Designing a minibinder for a DUF4174 domain-containing protein

The target is a DUF4174 domain-containing protein from Roseobacteraceae.

Target sequence, possibly a single domain of the protein: MSFKVLTTLVALQLAVAAPLAAQPADNALGGAASPAVPSTLQILDAADVDLDSYLWTKRVLVVFADTPADPRYIEQMRMLTDRPSDLLERDVIVVTDTAPSERTPPRRTLRPRGFALVLVDKDGGVKLRKPSPWSTREISRSIDKTPLRRDEIRERGGGTLGR

Starting binder sequence: SLSPKEQRAIDVIQANKPKGPPAVRLMFRVAVRKIEEGEFEEAKEMIRKMMKLEKNNELAMKAFKELLEILSE

In silico complex, binder last:
């Protein structure tokens, strides 16, 4: 795994336009359709996730549990799906892992015990690691306290402070 | 409160703001903050990461090389 591979995928997505008229039955070089307006929170299985592929584009909120029946897992997922807008605004995707024996790539990297709520920021740093569910409001406030979120807001705003 | 070195680096950065992908624009903003904070080794590392992304962009590569030289003085 390397930044070159992750970064190339992001750059390739932006540099190559898919054919406008064709269904993407052949290799889709531009990736999925426009990612500009996701209306729902992405929830992905950890088995299918390479954390490095999201560097500098997404925040990854990983919900670990030992089983899908863990009450903390159930409550956490309910909270995330009930109010997704704050997380969507902050480019958050959700990754779930309820089977320790699968030793998924996120589990091998983050090494949780039992239930764990872990936020990996866009720079690859772990900014949140909690043993109990947190609301989207609490998660969003944690993101907003970071210098990286301030940088992001300044970059998106362009003219707000000129920094 | 910026040193002359920091000001020269900021001037190069401002003249060469990338217009590319959101990821590169954010990384560039982070590099600026690191320079302003005096974290020159972290800024250089960020610039090197951007160079890998922008290796085919001659103007960006020239600016990044100049920044690395300034930050290494």
């Amino acid at each position: 795994m390397s930044f070159k591979v992750l970064t190339t995928l992001v750059a390739l997505q932006l540099a190559v336009a898919a054919p406008l008229a064709a269904q993407p039955a052949d290799n889709a070089l531009g990736g999925a359709a426009s990612p500009a307006v996701p209306s729902t929170l992405q929830i992905l299985d950890a088995a299918d996730v390479d954390l490095d592929s999201y560097l500098w584009t997404k925040r990854v909120l990983v919900v670990f549990a030992d089983t899908p029946a863990d009450p903390r897992y159930i409550e956490q997922m309910r909270m995330l799906t009930d109010r997704p807008s704050d997380l969507l605004e902050r480019d958050v995707i959700v990754v779930t892992d309820t089977a320790p024996s699968e030793r998924t790539p996120p589990r091998r990297t983050l090494r949780p015990r039992g239930f764990a709520l872990v936020l990996v920021d866009k720079d690859g740093g772990v900014k949140l690691r909690k043993p109990s569910p947190w609301s989207t409001r609490e998660i969003s406030r944690s993101i907003d306290k970071t210098p990286l979120r301030r940088d992001e807001i300044r970059e998106r705003g362009g003219g707000t402070l000129g920094r | 409160s910026l040193s002359p070195k920091e000001q020269r680096a900021i001037d190069v950065i401002q003249a060469n703001k990338p217009k590319g992908p959101p990821a590169v624009r954010l990384m560039f903003r982070v590099a600026v903050r690191k320079i302003e904070e005096g974290e020159f080794e972290e800024a250089k590392e960020m610039i090197r990461k951007m160079m890998k992304l922008e290796k085919n962009n001659e103007l960006a590569m020239k600016a990044f090389k100049e920044l690395l030289e300034i930050l290494s003085e």

All structures and binding outcomes here are predicted by computation, and none has been measured.

Q: The starting binder is the first working design. What happens on changing its arginine 29 to threonine and valine 30 to lysine?

A: The pair is expected to hurt badly and is dropped. In binder helix 2, Arg29 lies against target Asp151, near the like-charged Arg154, while Val30 touches target Trp56 and Asp151. The new design has no reliable placement on the target. A charged lysine may suit the tryptophan's face poorly, but the two changes cannot be judged separately.

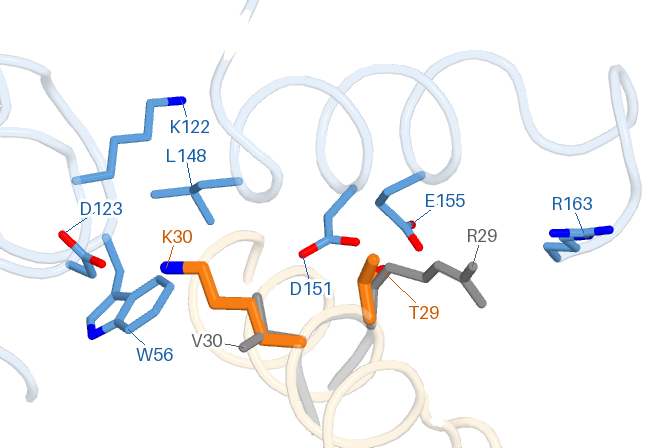
Arginine 29 to threonine and valine 30 to lysine, overlaid on the earlier pose, with old side chains gray, new ones orange and target residues, including Trp56 and Asp151, blue. Here and below, any dashes link polar atoms that lie close in one sampled model; the discussion ignores those that don't recur across predictions.

Q: What about changing binder arginine 33 to alanine and lysine 52 to glutamine?

A: The predicted effect is strongly negative, and neither is kept. Arg33, in helix 2, rests against target Pro147 and forms a salt bridge with Asp151, whereas binder Lys52, in helix 3, has no consistent partner. No dependable binding arrangement emerges, plausibly because alanine offers neither the reach nor the charge for that bridge.

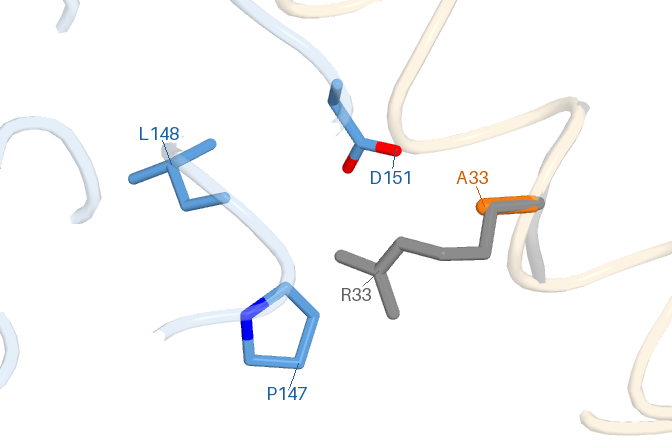
Arginine 33 to alanine, overlaid on the earlier pose beside target Pro147, Leu148 and Asp151.

Q: How does changing binder methionine 27 to phenylalanine fare?

A: It is expected to hurt greatly, so methionine stays. Either side chain at this helix 2 position touches target Trp56, but the binder now sits in a different orientation. A rigid ring may be unable to follow the tryptophan's surface as flexible methionine does.

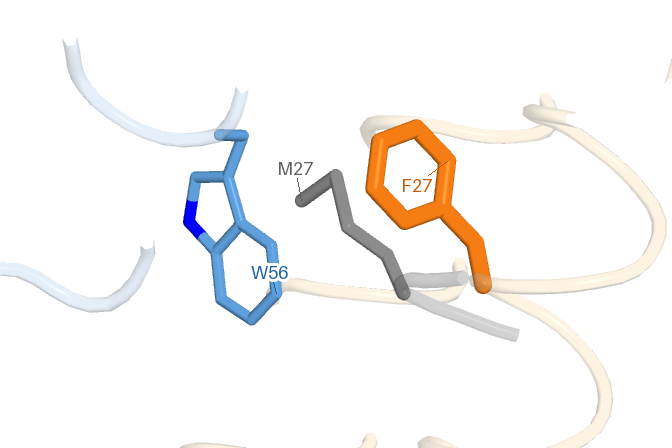
Methionine 27 to phenylalanine, with target Trp56.

Q: What follows from changing binder arginine 33 to glutamine?

A: A large negative effect is predicted, and the change is discarded. Arginine pairs with target Asp151 and touches Pro147, while the glutamine design cannot be placed with confidence. Since nothing else changes, this suggests that a neutral polar side chain is no substitute for the long, positive one.

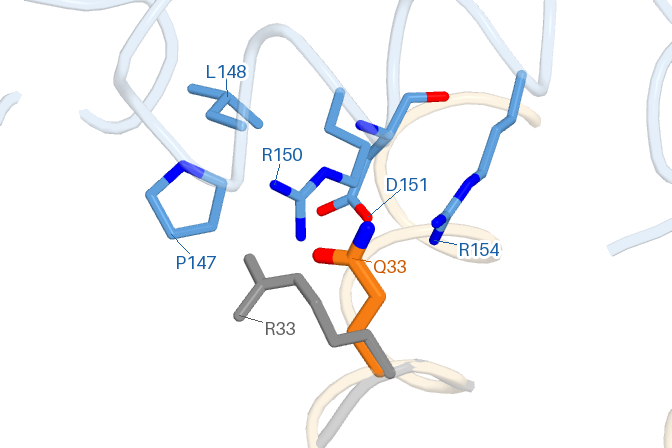
Arginine 33 to glutamine, overlaid on the earlier pose near target Pro147, Asp151 and Arg154.

Q: What does changing binder arginine 25 to lysine do?

A: The predicted effect is neutral, and arginine remains. Arg25, in helix 2, lies against target Glu155 and forms a salt bridge with it. Lysine keeps the contact without the bridge as the binder shifts, so this particular ion pair seems dispensable.

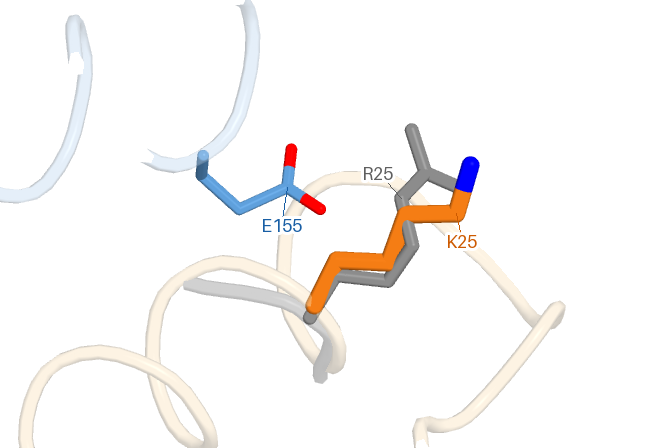
Arginine 25 to lysine, with target Glu155.

Q: How does a design changing binder arginine 29 to asparagine and methionine 46 to tyrosine compare?

A: These changes are expected to hurt and are set aside. Asn29 hydrogen-bonds to the backbone of target Asp151 and removes the positive charge beside Arg154. Tyr46, in binder helix 3, meets target Trp56 as methionine did. The binder shifts, its Leu26 reaching target Lys122 and its Glu36 pairing with target Arg154. These apparently favorable contacts do not explain the loss.

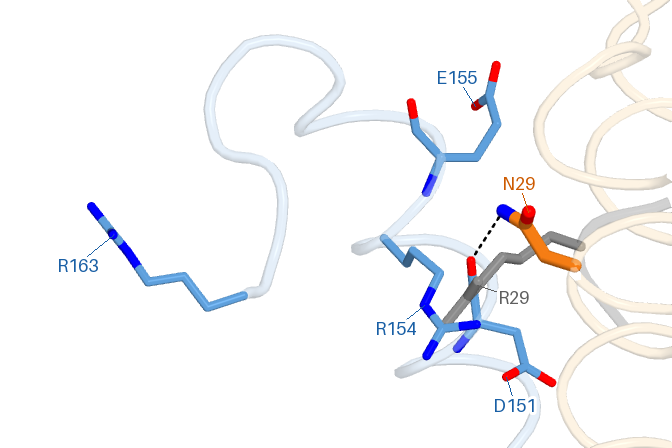
Arginine 29 to asparagine, with target Asp151, Arg154, Glu155 and Arg163.

Q: What comes of changing binder proline 22 to tryptophan and arginine 29 to glutamine?

A: The predicted effect is negative, so the working design stands. Pro22, in helix 2, has no lasting contact, whereas Trp22 lies against target Glu152 and Glu155. Binder Gln29 leaves target Asp151 for Arg154 and Glu155, hydrogen-bonding to the latter. The binder docks differently, so the new contacts may come at the expense of a better overall fit.

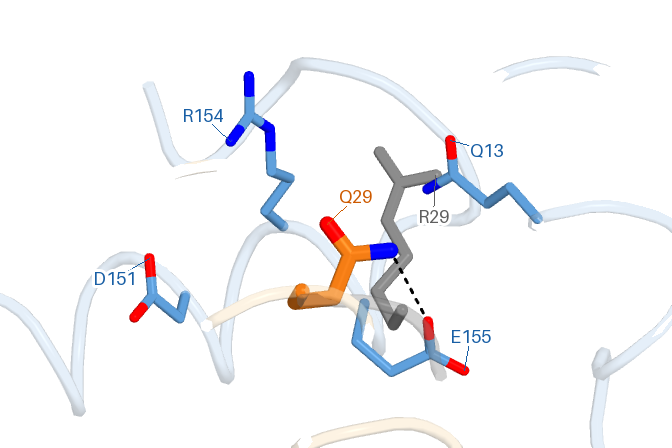
Arginine 29 to glutamine near target Asp151, Arg154 and Glu155, with the old binder overlaid on the new pose.

Q: What about changing binder glycine 20 to phenylalanine and alanine 23 to serine?

A: The pair is expected to help, and both enter the working design. Loop position 20 makes no consistent target contact before or after. Ser23, in helix 2, touches target Trp56 as alanine did, while Lys17 in binder helix 1 gains a salt bridge to target Glu155. Replacing glycine may stiffen the loop, and serine adds polarity with little bulk, but neither can be credited alone.

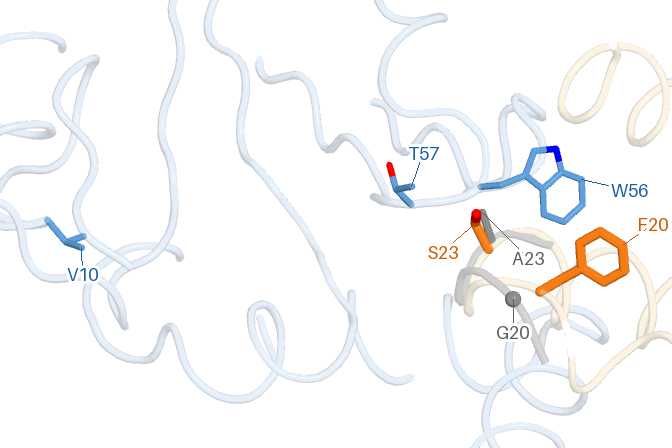
Glycine 20 to phenylalanine and alanine 23 to serine, with target Val10, Trp56 and Thr57.

Q: What happens on changing binder arginine 33 to glutamate?

A: This is expected to hurt severely and is rejected. The salt bridge to target Asp151 gives way to neighboring negative charges, which presumably repel. The binder shifts, and its Lys17, Ser23 and Val30 lose their packing against target Glu155, Trp56 and Asp151, respectively. As with alanine and glutamine, the missing positive charge fits the result.

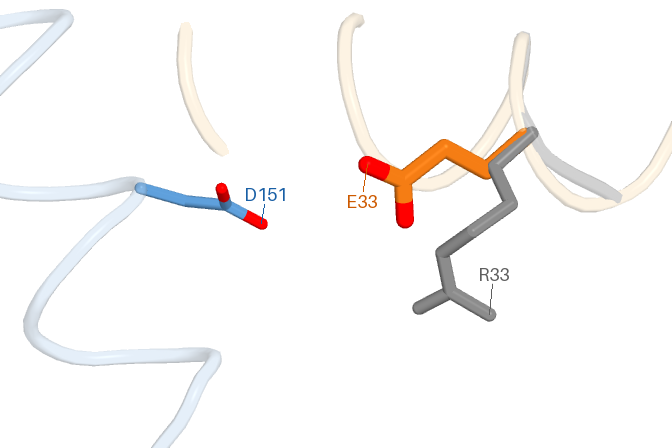
Arginine 33 to glutamate beside target Asp151, with the old binder overlaid on the new pose.

Q: How does changing binder glutamate 54 to tryptophan fare?

A: The predicted effect is positive, and Trp54 joins the working design. Neither residue at this helix 3 position holds a steady target contact, so the benefit appears indirect. The binder shifts, bringing its Lys49 and Leu53 against target Leu55 and its Met50 against target Trp56. Binder Arg29 also moves clear of the charge on target Arg154. This broader hydrophobic coverage and reduced repulsion may outweigh the packing lost between binder Lys17 and target Glu155, and between binder Leu26 and target Leu148.

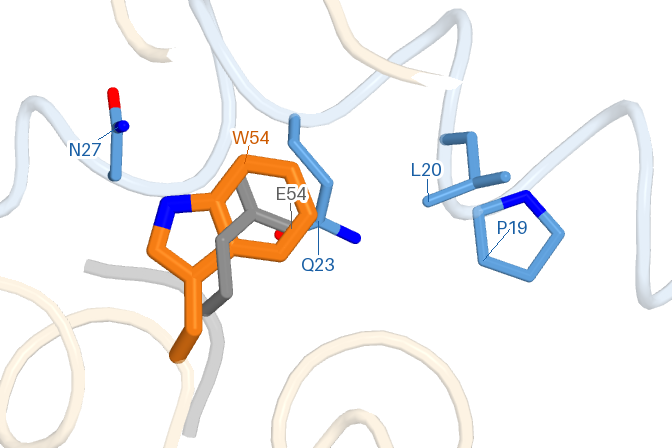
Glutamate 54 to tryptophan near target Pro19, Leu20, Gln23 and Asn27, with the old binder overlaid on the new pose.

Q: What follows from changing binder proline 4 to glutamate and lysine 17 to arginine?

A: Little difference is predicted, and neither helix 1 change is kept. Position 4 has no regular partner either way. Arg17 preserves the salt bridge to target Glu155 and reaches Leu161. As the binder shifts, its Arg29 hydrogen-bonds to the backbone of target Gly159 and Thr160 but again nears Arg154, so gains and costs may cancel.

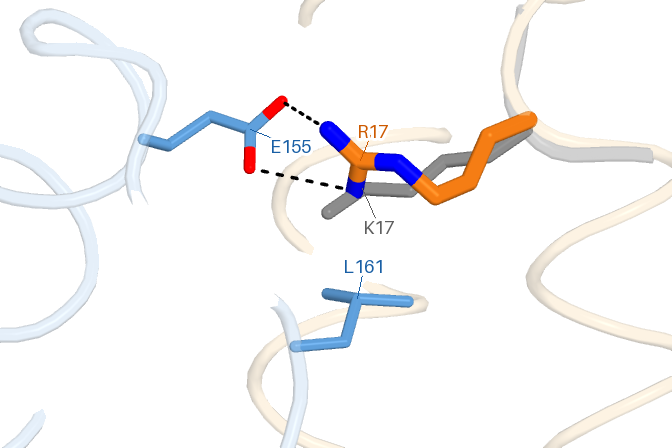
Lysine 17 to arginine beside target Glu155 and Leu161, with the old binder overlaid on the new pose.

Q: What if binder lysine 17 to arginine is combined with methionine 27 to phenylalanine?

A: The combination is expected to hurt and is dropped. Arg17 again pairs with target Glu155 and touches Leu161, Phe27 stays against target Trp56, and binder Leu26 regains target Leu148 in a shifted pose. Phenylalanine is the likelier cause, given its earlier result alone.

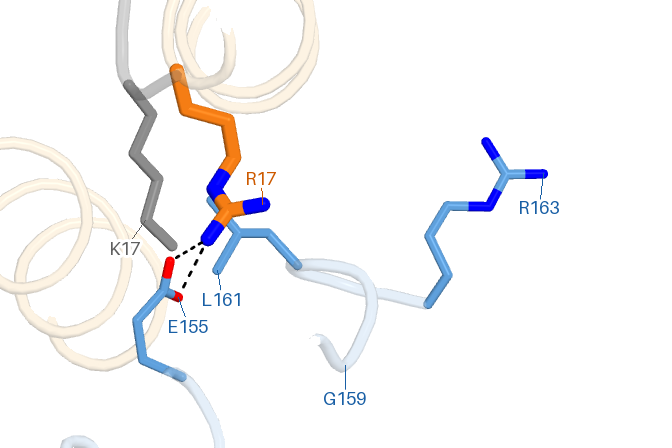
Lysine 17 to arginine, with target Glu155, Gly159, Leu161 and Arg163.

Q: What does changing binder isoleucine 47 to valine do?

A: It is expected neither to help nor to hurt, so isoleucine stays. This helix 3 position has no persistent target contact with either residue. The binder shifts, its Lys19 forming a backbone hydrogen bond with target Gly30 and its Phe20 and Pro21 touching target Leu29 and Asp26, without evident benefit.

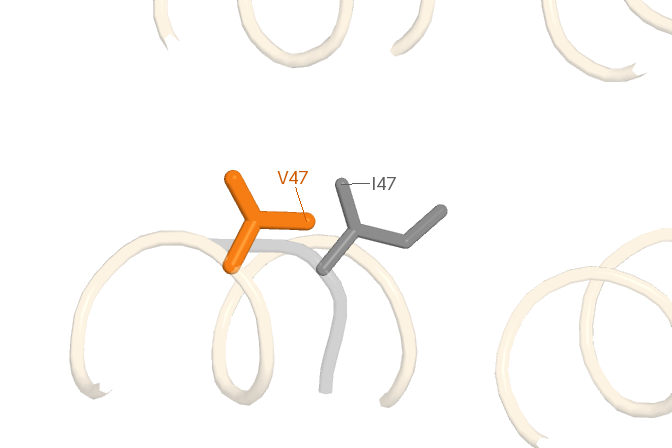
Isoleucine 47 to valine, with no target residue near enough to draw.

Q: How does binder methionine 27 to phenylalanine fare alone in the present working design?

A: Its predicted effect is negative, and methionine is retained. Both residues contact target Trp56, but the pose moves. That the change loses here as well as in the starting binder suggests that shape or flexibility matters beyond hydrophobicity.

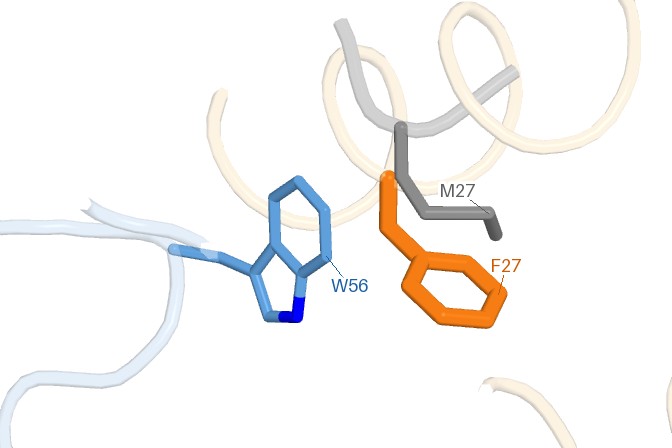
Methionine 27 to phenylalanine beside target Trp56.

Q: What comes of changing binder proline 22 to glutamate and glutamate 58 to proline?

A: The prediction is essentially unchanged, and so is the working design. Unlike proline, Glu22 engages the target, forming a salt bridge with Arg156 in a shifted pose. It also approaches target Asp91 and Glu152, whose negative charges may offset the gain. Position 58, in binder helix 4, has no stable contact in either design.

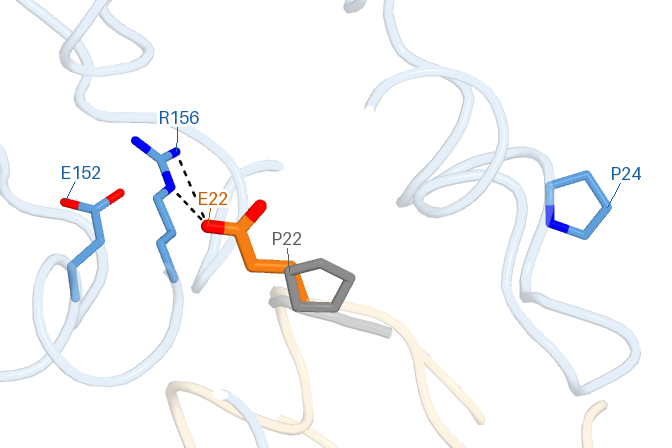
Proline 22 to glutamate, with target Pro24, Glu152 and Arg156.

Q: What about changing binder lysine 19 to serine and serine 23 to phenylalanine?

A: Together they are expected to hurt, and both are discarded. Position 19, in helix 1, has no regular target partner before or after. Phe23 touches target Trp56 and Thr57 just as Ser23 does, but the binder shifts. A site that accepts alanine and serine may be cramped for a ring, although the change at 19 could also contribute.

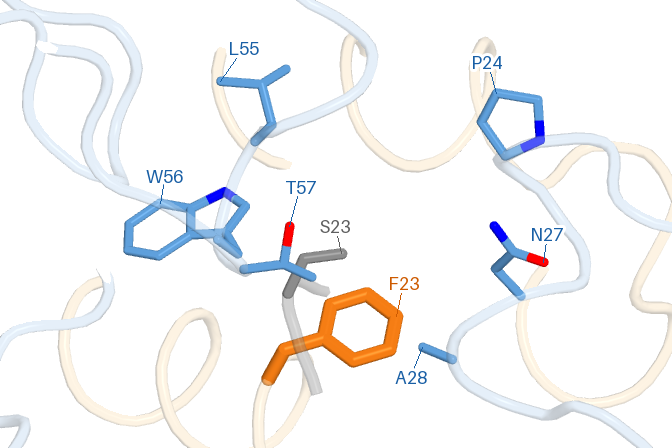
Serine 23 to phenylalanine, with target residues including Leu55, Trp56 and Thr57.

Q: What happens with binder lysine 17 to arginine on its own?

A: The predicted effect is neutral, and lysine stays. Arginine keeps the bridge to target Glu155 and adds contact with Leu161. In the shifted pose, binder Arg29 also reaches target Leu161 and the backbone of Gly159 and Thr160. Either positive residue seems to serve, which supports blaming Phe27 for the earlier paired loss.

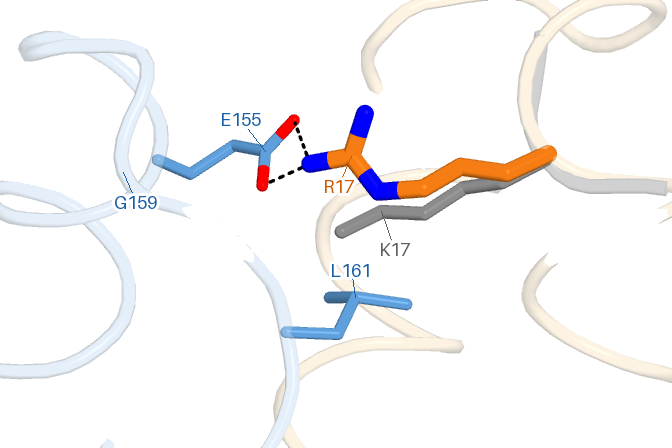
Lysine 17 to arginine near target Glu155, Gly159 and Leu161, with the old binder overlaid on the new pose.

Q: How does a design changing binder methionine 27 to phenylalanine and leucine 53 to isoleucine compare?

A: A negative effect is predicted, so neither is adopted. Phe27 still meets target Trp56, while position 53 in binder helix 3 trades the target's nonpolar Leu55 for charged Asp52, a less natural partner. The shift also returns binder Leu26 to target Leu148. Since Phe27 alone is expected to hurt, isoleucine's share is unclear.

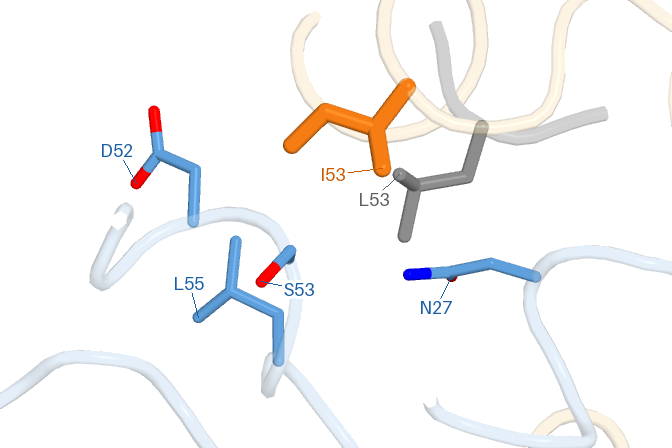
Leucine 53 to isoleucine, with target Asn27, Asp52, Ser53 and Leu55.

Q: What does binder proline 22 to glutamate do by itself?

A: It is expected to make no real difference and is not kept. Where proline has no firm contact, glutamate again bridges to target Arg156 while sitting near Glu152, and the shifted binder's Leu26 touches target Leu148. Attraction and repulsion may balance on this patch of mixed charge.

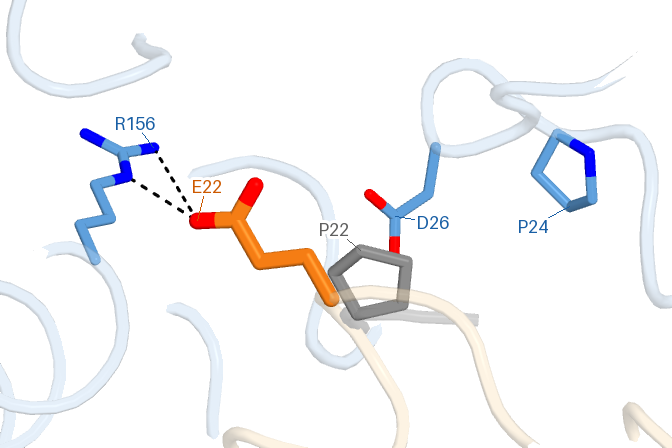
Proline 22 to glutamate, with target Pro24, Asp26 and Arg156.

The best design overall carries glycine 20 to phenylalanine, alanine 23 to serine and glutamate 54 to tryptophan. Their combined predicted effect relative to the start is strongly positive, and the interface is modelled with confidence.

Final binder sequence: SLSPKEQRAIDVIQANKPKFPPSVRLMFRVAVRKIEEGEFEEAKEMIRKMMKLWKNNELAMKAFKELLEILSE

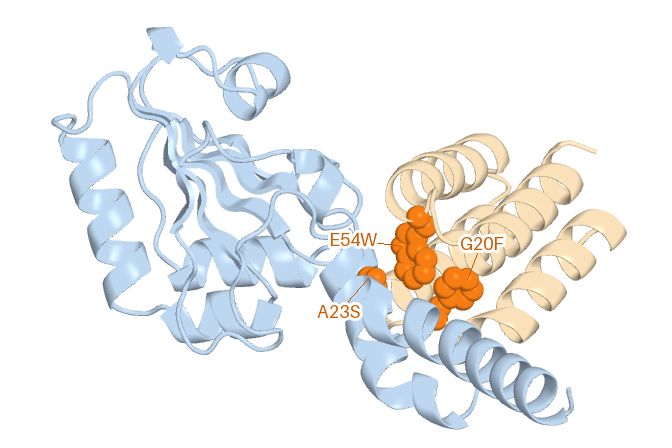
The whole final complex, with the target pale blue, the binder pale orange and side chains that differ from the start as orange spheres.

The predictions favor a binder that covers the target's Leu55 and Trp56 with a largely nonpolar surface. Binder Leu26, Met27, Val30, Met46 and Met50 gather around the tryptophan, with a small residue at 23 beside them, while binder Leu53 and Lys49 lie against the leucine. Tryptophan at binder position 54 appears to encourage this arrangement without a steady contact of its own.

They also favor positive side chains facing the target's acidic helix. The clearest case is binder Arg33 opposite target Asp151. Binder Lys17, Arg25 and Arg29 meet target Glu155, and either lysine or arginine is tolerated at 17 and 25. Every design replacing Arg29 fares worse, though always with a second change present.

The predictions argue against neutralizing or reversing the charge at binder position 33, against phenylalanine at 27 and, less certainly, against a bulky residue at 23 or lysine at 30. Extra contacts with target Arg156 or the stretch from Gly159 to Leu161 bring no predicted gain by themselves.